Scientist: The target is small ribosomal subunit protein bS6 from an Opitutae bacterium: MSKRNYKATMVLDPRGNEGGSDEFISQMSDVIRSVDGEVKKVENLGPQDFARKSSSNLSNGVYFQFDIEADPMLPSRLLEKLSLEKKLDRIVVERL

The starting binder is a nanobody: EVQLVESGGGLVQAGGSLRLSCVASGIITDSDVMAWYRQPPGNERDWVATILGRNLLYADSVKGRFTVSRDNAKNTLYLQMNSLEPEDTATYYCWDNKNKIWGQGTLVTVSS

Computed backbone of the complex, before any changes:
């Protein structure tokens, strides 16, 4: 399959954010690479209040955004791999 | 061995809706990653949506228009497609990520 560009937004659970942003970025980059993704860019968006558009009980989190080049199987592979990460609050994957 | 069978494709006018079904021959659970892909005419198969339990992922081009869901009692994965556009014309495939199995596909044609 030909390569596509993806943007993955990951929210780190603040209860588990003891290792710092650089460690999380390194770990998540390794996970992305293990499912044949190439990390093109990483941004630390820092702490965000997710409740701005919602009345739900959304928790605070540290937001990271990864630009990934990979085949179209990446979102399914990545979601499966990250489901084992207890620190990850949520993930959003976009095809650019 | 798990097999996947899609159905519900057809011809629809732009702005219309369709619901696709994917029936699995084996048991599927909330711990199974399932997905929808589509192959437009003359193009490669591309990602549409992925579901794992309560985690739902969508390609940007379908977000807000398509909804992926599952009914574990029926071993069925669904794709509700609303506000269809001609660019949504494709063969739609169900994918079981754990077993690495594709369905046979169901054709969706959206006329202008």
């Amino acid at each position: 399959m030909s390569k596509r560009n993806y943007k993955a937004t990951m929210v780190l659970d603040p209860r588990g954010n003891e290792g710092g942003s650089d460690e999380f970025i390194s770990q998540m980059s390794d996970v992305i690479r293990s499912v044949d993704g190439e990390v093109k860019k990483v941004e630390n968006l820092g702490p965000q209040d997710f409740a701005r558009k919602s009345s739900s009980n959304l928790s605070n989190g540290v937001y990271f955004q990864f630009d990934i080049e990979a085949d179209p199987m990446l979102p399914s592979r990545l979601l499966e791999k990250l489901s084992l990460e207890k620190k990850l609050d949520r993930i959003v994957v976009e095809r650019l | 061995e798990v097999q996947l069978v899609e159905s519900g494709g057809g011809l629809v006018q732009a702005g219309g809706s369709l619901r696709l079904s994917c029936v699995a021959s084996g048991i599927i659970t909330d711990s199974d990653v399932m997905a929808w892909y589509r192959q437009p005419p003359g193009n490669e198969r591309d990602w549409v949506a992925t579901i794992l339990g309560r985690n739902l992922l969508y390609a940007d081009s379908v977000k807000g228009r398509f909804t992926v869901s599952r009914d574990n009692a029926k071993n069925t994965l669904y794709l509700q497609m609303n506000s269809l556009e001609p660019e949504d014309t494709a063969t739609y495939y169900c994918w079981d990520n754990k077993n690495k199995i594709w369905g046979q596909g169901t054709l969706v044609t959206v006329s202008s």

Where do they meet?

Colleague: Numbering each chain sequentially, the nanobody's CDR loops and framework cover the target's helical stretch from Met73 to Ser83, nearby strand residues such as Val93 and Arg95, and its N-terminus. All the structures and outcomes here come from computation, not experiment.

Scientist: The first round is Thr29→Ser + Asp30→Ser + Leu56→Ile + Asn97→His. Only Asn97, in CDR3, has steady contacts, lying against target Ser76 and hydrogen-bonding to Glu80. Which way would binding move?

Colleague: Sharply downward, by prediction, with no reliable pose. Histidine may fit poorly beside target Glu80, but the other substitutions could contribute.

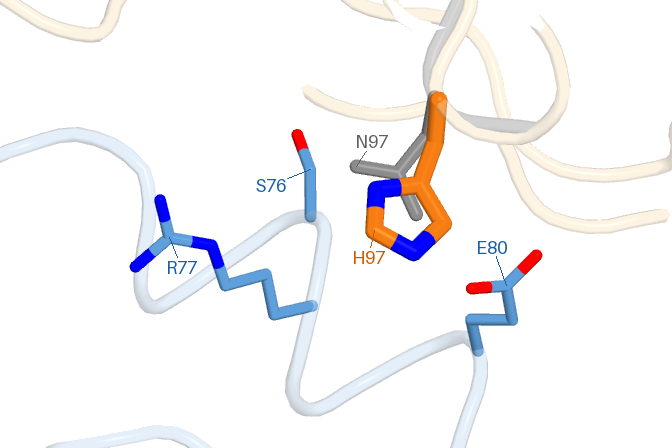
Asn97→His overlaid on the earlier pose near target Ser76, Arg77 and Glu80, with the old side chain gray, the new orange and target residues blue. Only one of the repeated predictions is pictured each time, with dashes for its possible hydrogen bonds; the text goes by what most predictions agree on, which may be fewer bonds.

Scientist: Next is Ile51→Gly + Tyr58→Phe + Ala59→Gly, all in CDR2. Ile51 grazes target Leu79, Tyr58 grazes Val93, and Ala59 has no steady partner. Is this an improvement?

Colleague: Yes, a predicted improvement, and it becomes the best design so far. Phe58 and Gly59 brush target Arg95. Binder Val33 gains target Leu79, and binder Trp47 gains Tyr6 and Arg95, while some packing on target Met1 goes. Perhaps the glycines let the loop settle differently.

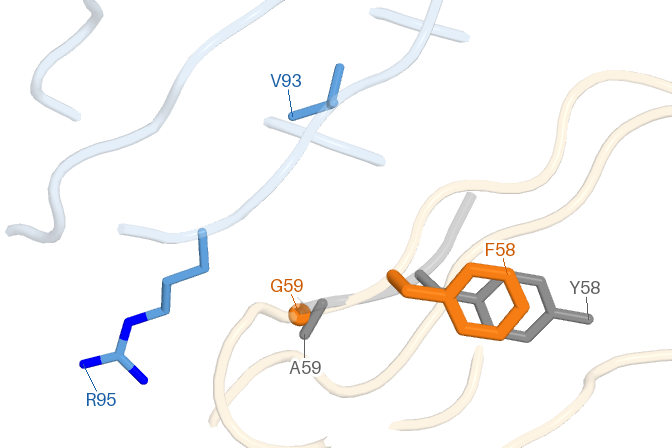
Tyr58→Phe and Ala59→Gly near target Val93 and Arg95.

Scientist: Take Thr29→Ser + Arg54→Gly + Leu57→Asn + Gly59→Ala. Arg54 forms a salt bridge with target Asp89, Leu57 rests on Pro75, Leu79, Val92 and Val93, and the others contribute little contact. Would swapping this in help?

Colleague: No, it's a large predicted setback, without a credible pose. Removing a charge pair and making a hydrophobic contact polar could both be costly.

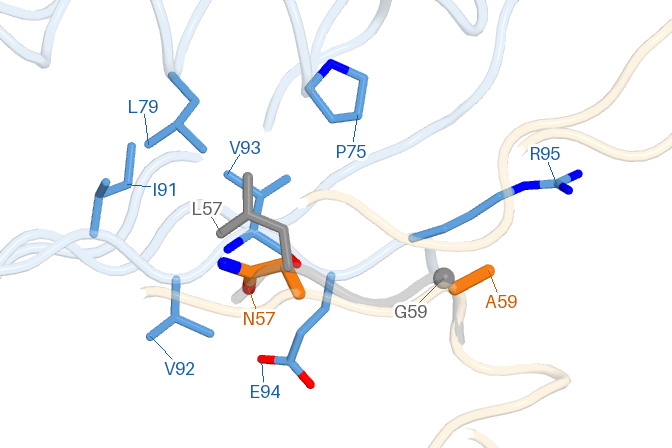
Leu57→Asn and Gly59→Ala overlaid on the earlier pose near target Leu79, Val93 and Arg95.

Scientist: Consider Phe58→Lys + Trp95→Asn + Asn97→Ser + Lys98→Arg. Phe58 skims the target strand around Val93, Trp95 covers Met73, Asn97 bonds to Glu80, and Lys98 brushes it. Does this strengthen binding?

Colleague: No, predicted binding weakens. Ser97 keeps the hydrogen bond but loses target Ser76, and Asn95 hardly reaches Met73. Lys58 and Arg98 make only light contacts. Losing the broad aromatic ring against methionine is a plausible cause.

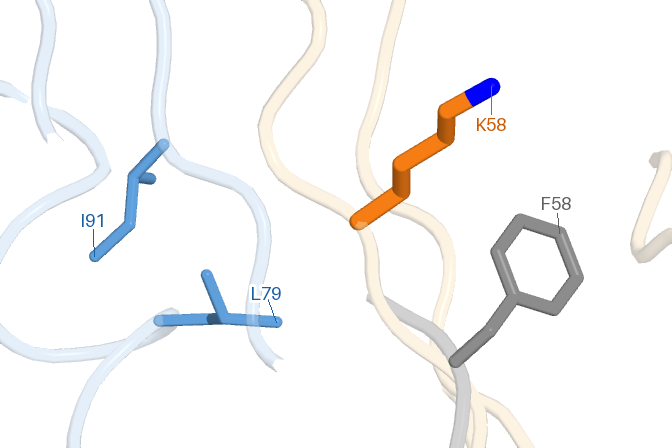
Phe58→Lys near target Leu79 and Ile91, with the old binder overlaid on the new pose.

Scientist: Now Gly51→Ile + Leu52→Tyr + Asn97→Gln. Gly51 grazes target Leu79, Leu52 lies on Leu79 and Ser83, and Asn97 meets Ser76 and Glu80. Could you tell me whether this makes a weaker binder?

Colleague: Yes, weaker in the model. Tyr52 keeps the same partners and Gln97 adds target Arg77, but Ile51 has no steady contact, and binder Trp47 loses target Val93 and Arg95. The bulkier CDR2 may sit less well.

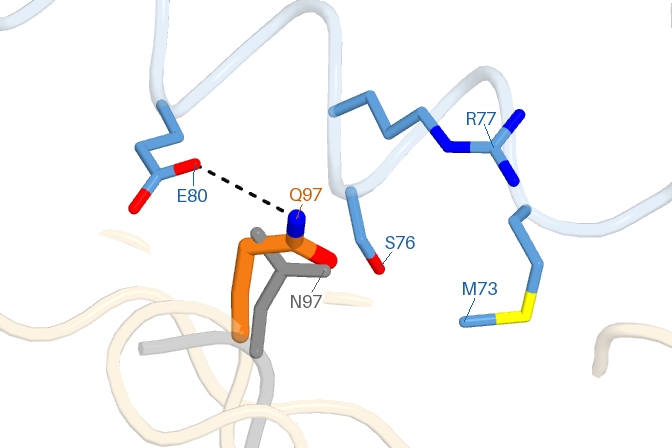
Asn97→Gln near target Ser76, Arg77 and Glu80.

Scientist: Give me a call on Val33→His + Asn55→Gly + Phe58→Tyr + Lys100→Leu. Val33, in CDR1, nestles against target Ser76, Leu79 and Glu80. Asn55 touches Leu79 and bonds to Ile91's backbone, while Phe58 skims the strand and Lys100 skims Glu80. Keep, cut or indifferent?

Colleague: Cut. Predicted binding is far worse, and the pose is unresolved. Histidine could crowd the helix, and glycine has no side chain for hydrogen bonding.

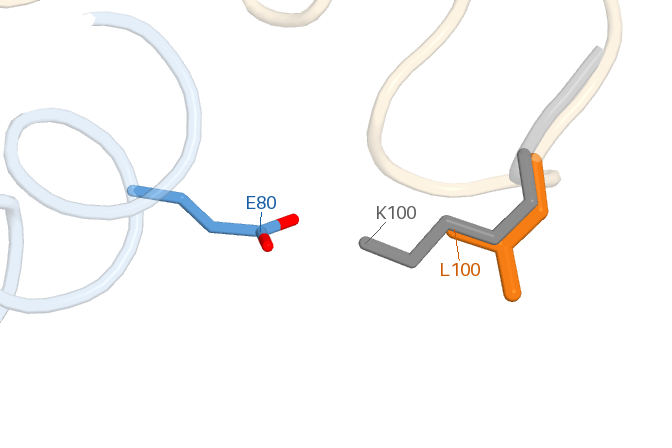
Lys100→Leu overlaid on the earlier pose near target Glu80.

Scientist: Then comes Thr50→Leu + Leu52→Val + Asn55→Thr + Phe58→Asp. Thr50 hydrogen-bonds to target Ser76, Leu52 and Asn55 share Leu79, and Phe58 brushes Glu94 and its neighbors. In what direction does binding go?

Colleague: Steeply downward in the prediction, with no dependable pose. Leucine cannot replace threonine's hydroxyl, and aspartate might repel target Glu94, though neither effect is isolated.

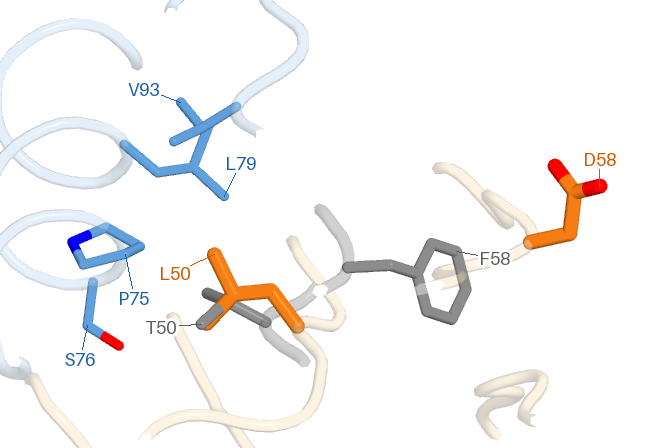
Thr50→Leu and Phe58→Asp overlaid on the earlier pose near target Ser76, Leu79 and Val93.

Scientist: How about Ala35→Ile + Leu52→Tyr + Asn55→Arg? Ala35 just reaches target Ser76, Leu52 contacts Leu79 and Ser83, and Asn55 contacts Leu79 and Ile91. Is that an improvement?

Colleague: No, a large predicted regression, and no placement is convincing. Every side chain grows, so crowding is one possibility.

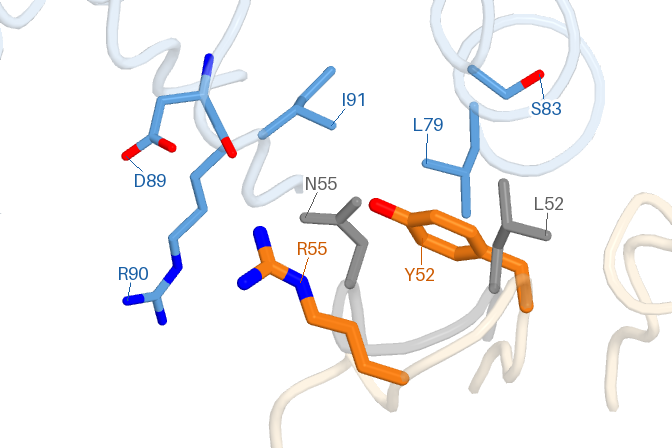
Asn55→Arg and Leu52→Tyr overlaid on the earlier pose near target Leu79, Ser83 and Ile91.

Scientist: Next, Ser31→Lys + Gly53→Ser + Phe58→Arg + Asn97→Gln. Ser31 and Gly53 lack steady contacts, Phe58 skims the target strand, and Asn97 meets Ser76 and Glu80. Would it improve on the best design so far?

Colleague: Yes, binding is predicted to improve, and this design carries forward. The longer Gln97 keeps the bond to target Glu80 and reaches Arg77. Binder Thr50 trades its Ser76 bond for packing on target Leu79, while binder Trp47 loses Arg95 and binder Leu52 loosens from Ser83. Lys31, Ser53 and Arg58 have no steady partners. Glutamine's reach may help, but it also appeared in a weaker variant, so the credit belongs to the combination.

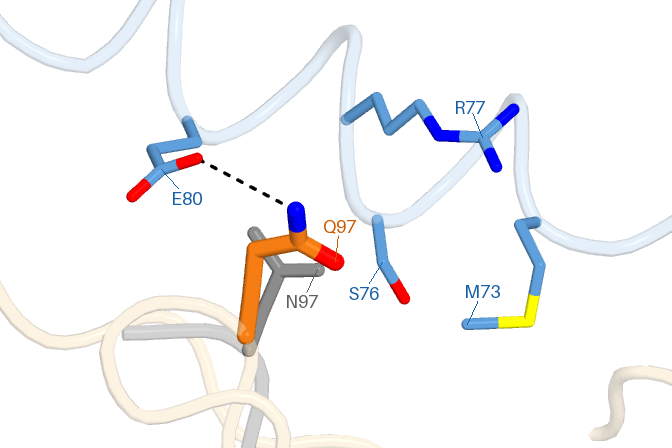
Asn97→Gln near target Met73, Ser76, Arg77 and Glu80.

Scientist: Take Lys31→Asn + Ser53→Gly + Arg58→Tyr, where none of the old residues steadily touches the target. Does it strengthen binding?

Colleague: No, modelled binding is much weaker, with no trustworthy pose. Direct contacts don't explain that. Loop shape or the loss of positive charge might matter.

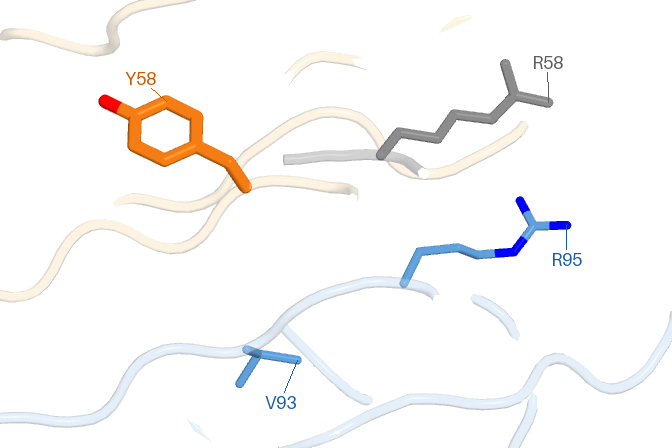
Arg58→Tyr overlaid on the earlier pose near target Val93 and Arg95.

Scientist: Now Leu57→Asn + Arg58→Tyr + Gly59→Ala + Gln97→Asn. Leu57 now only grazes target Val93, the next two have no steady contact, and Gln97 spans Ser76, Arg77 and Glu80. Is this a weaker binder?

Colleague: Yes, far weaker by prediction. Asn97 loses target Arg77, yet Asn57 meets Val92 and bonds to Val93's backbone, and Tyr58 and Ala59 brush the strand. The contacts hardly account for so large a drop.

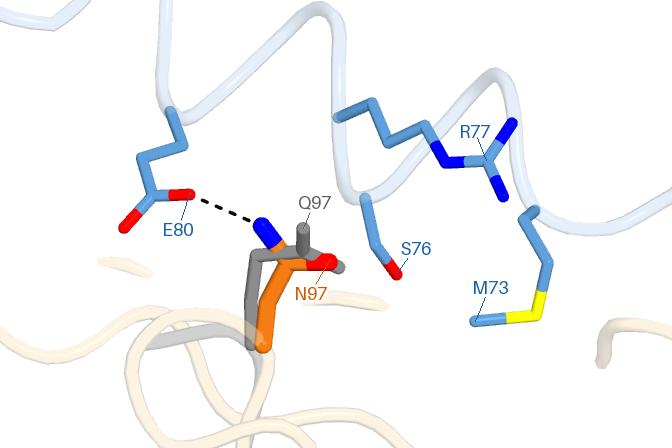
Gln97→Asn near target Ser76, Arg77 and Glu80.

Scientist: What's your call on Ser53→Arg + Asn55→Trp + Arg58→Tyr? Of these, only Asn55 touches the target, lightly, at Arg90.

Colleague: Cut; expected binding worsens. Trp55 lies against target Leu79, Leu88 and Ile91 and bonds to Asp89's backbone, and binder Thr50 regains its bond to target Ser76. Tyr58 grazes target Val93, and Arg53 finds no partner. Added contact doesn't ensure a better prediction, and the cause is unclear.

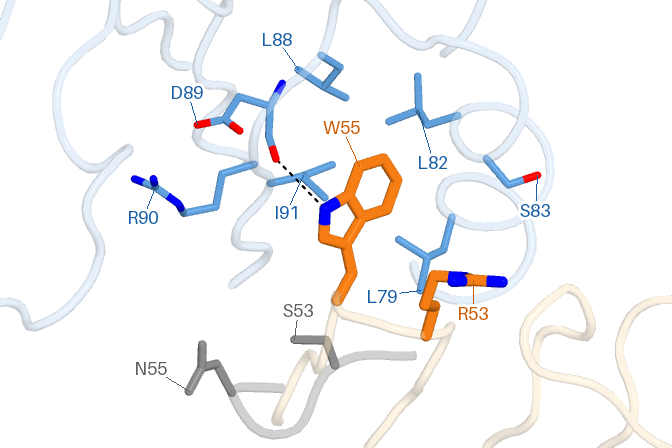
Asn55→Trp and Ser53→Arg near target Leu79, Leu88 and Ile91, with the old binder overlaid on the new pose.

Scientist: Consider Val33→Leu + Ser53→Gly + Gln97→Asn. Val33 and Gln97 both press on the target helix at Ser76 and Glu80, while Ser53 has no steady contact. Which way does binding move?

Colleague: Far downward, as computed. Leu33 keeps valine's partners and Gly53 stays clear. Asn97 holds its bond to target Glu80 but loses the surrounding packing. The shorter amide, perhaps with a bulkier neighbor, may fit the helix less closely.

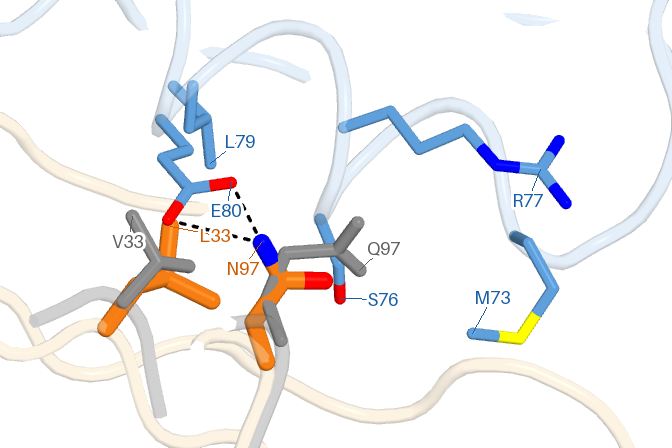
Gln97→Asn and Val33→Leu near target Ser76, Arg77, Leu79 and Glu80.

Scientist: Then Thr50→Asp + Leu57→Tyr + Gly59→Ala. Thr50 rests on target Leu79, Leu57 grazes Val93, and Gly59 has no steady partner. Does that represent an improvement?

Colleague: No, a severe predicted regression, with the pose left uncertain. Burying a charge against target Leu79 could be costly, as could enlarging the other side chains.

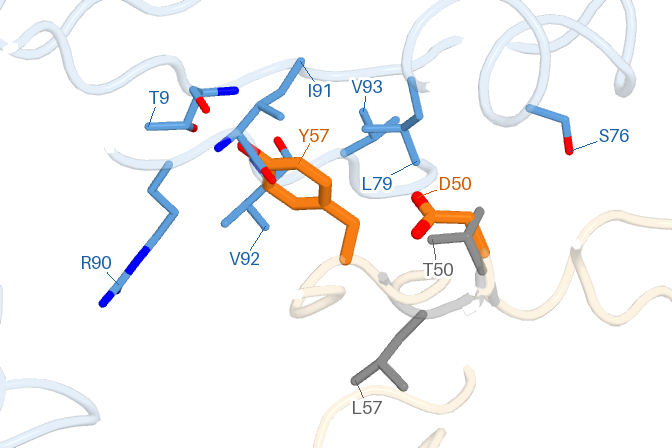
Leu57→Tyr and Thr50→Asp overlaid on the earlier pose near target Ser76, Leu79 and Val93.

Scientist: Take Thr50→Ile + Ser53→Gln + Leu57→Gln + Gln97→Tyr. Thr50 and Gln97 sit on the target helix, Leu57 brushes Val93, and Ser53 is free. Would that swap help?

Colleague: No, it's a major predicted setback, and the nanobody docks differently. Ile50 makes a backbone hydrogen bond with target Val93, Gln53 skims Asp89 and Arg90, and Gln57 loses contact. Tyr97 lies on target Glu80 and Ser83 without the hydrogen bond, whose loss may have loosened the earlier arrangement.

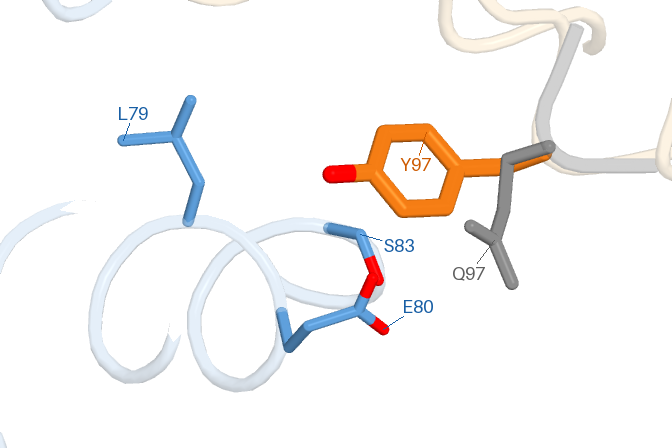
Gln97→Tyr near target Leu79, Glu80 and Ser83, with the old binder overlaid on the new pose.

Scientist: Now Val33→Ala + Leu52→Trp + Leu56→Ser + Arg58→Ser. Val33 contacts target Ser76, Leu79 and Glu80, Leu52 grazes Ser83, and the others lack steady partners. Does this strengthen binding?

Colleague: No, predicted binding falls a long way, and the pose shifts. Ala33 retains only target Glu80. Trp52 covers target Leu79 and Ser83, Ser58 skims the strand, and Ser56 stays clear. Alanine may be too small to fill valine's place.

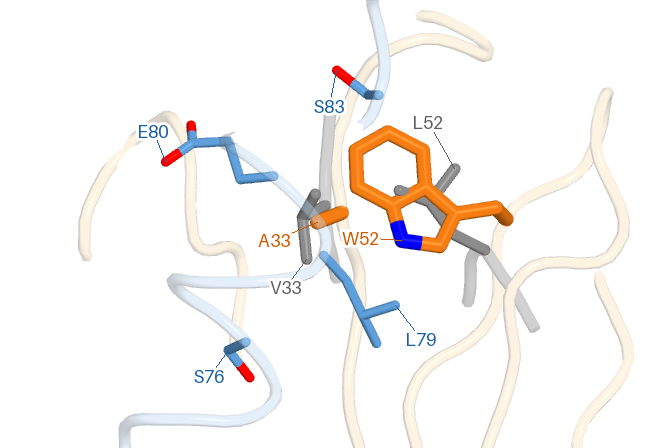
Leu52→Trp and Val33→Ala near target Ser76, Leu79, Glu80 and Ser83.

Scientist: Which design is best overall?

Colleague: The one carrying Ser31→Lys + Ile51→Gly + Gly53→Ser + Tyr58→Arg + Ala59→Gly + Asn97→Gln. Its predicted binding is far better than the start's, with moderate confidence in the interface: EVQLVESGGGLVQAGGSLRLSCVASGIITDKDVMAWYRQPPGNERDWVATGLSRNLLRGDSVKGRFTVSRDNAKNTLYLQMNSLEPEDTATYYCWDQKNKIWGQGTLVTVSS

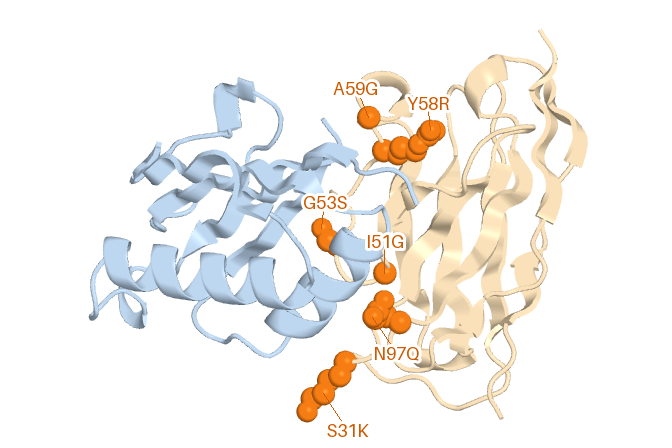
The whole final complex, with the target pale blue, the binder pale orange and the changed side chains as orange spheres.

Scientist: So what does this target want from a binder?

Colleague: The predictions favor a close fit along its helix: a mid-sized hydrophobe, binder Val33, against target Ser76, Leu79 and Glu80, compact Thr50 on target Leu79, and a long amide, Gln97, bonding to target Glu80 and reaching Arg77. Binder aromatics Tyr37, Trp95 and Trp102 surround target Met73, with Tyr37 also bonding to Ser76 and Pro72's backbone. Binder Trp47 covers target Tyr6, Pro75 and Val93. Acidic binder residues pair with target arginines, Glu44 with Arg4 and Asp46 with Arg4 and Arg95. Those framework residues were never varied, so their importance is inferred from contacts.

The predictions also favor keeping binder Gly51, Gly59 and Leu57, and the Lys31, Ser53 and Arg58 set despite its lack of steady contacts. They disfavor resizing Val33, replacing Thr50, shortening Gln97, stripping Trp95's ring and adding bulk at binder positions 52 or 55. Since substitutions always came in groups, each of these preferences is tentative.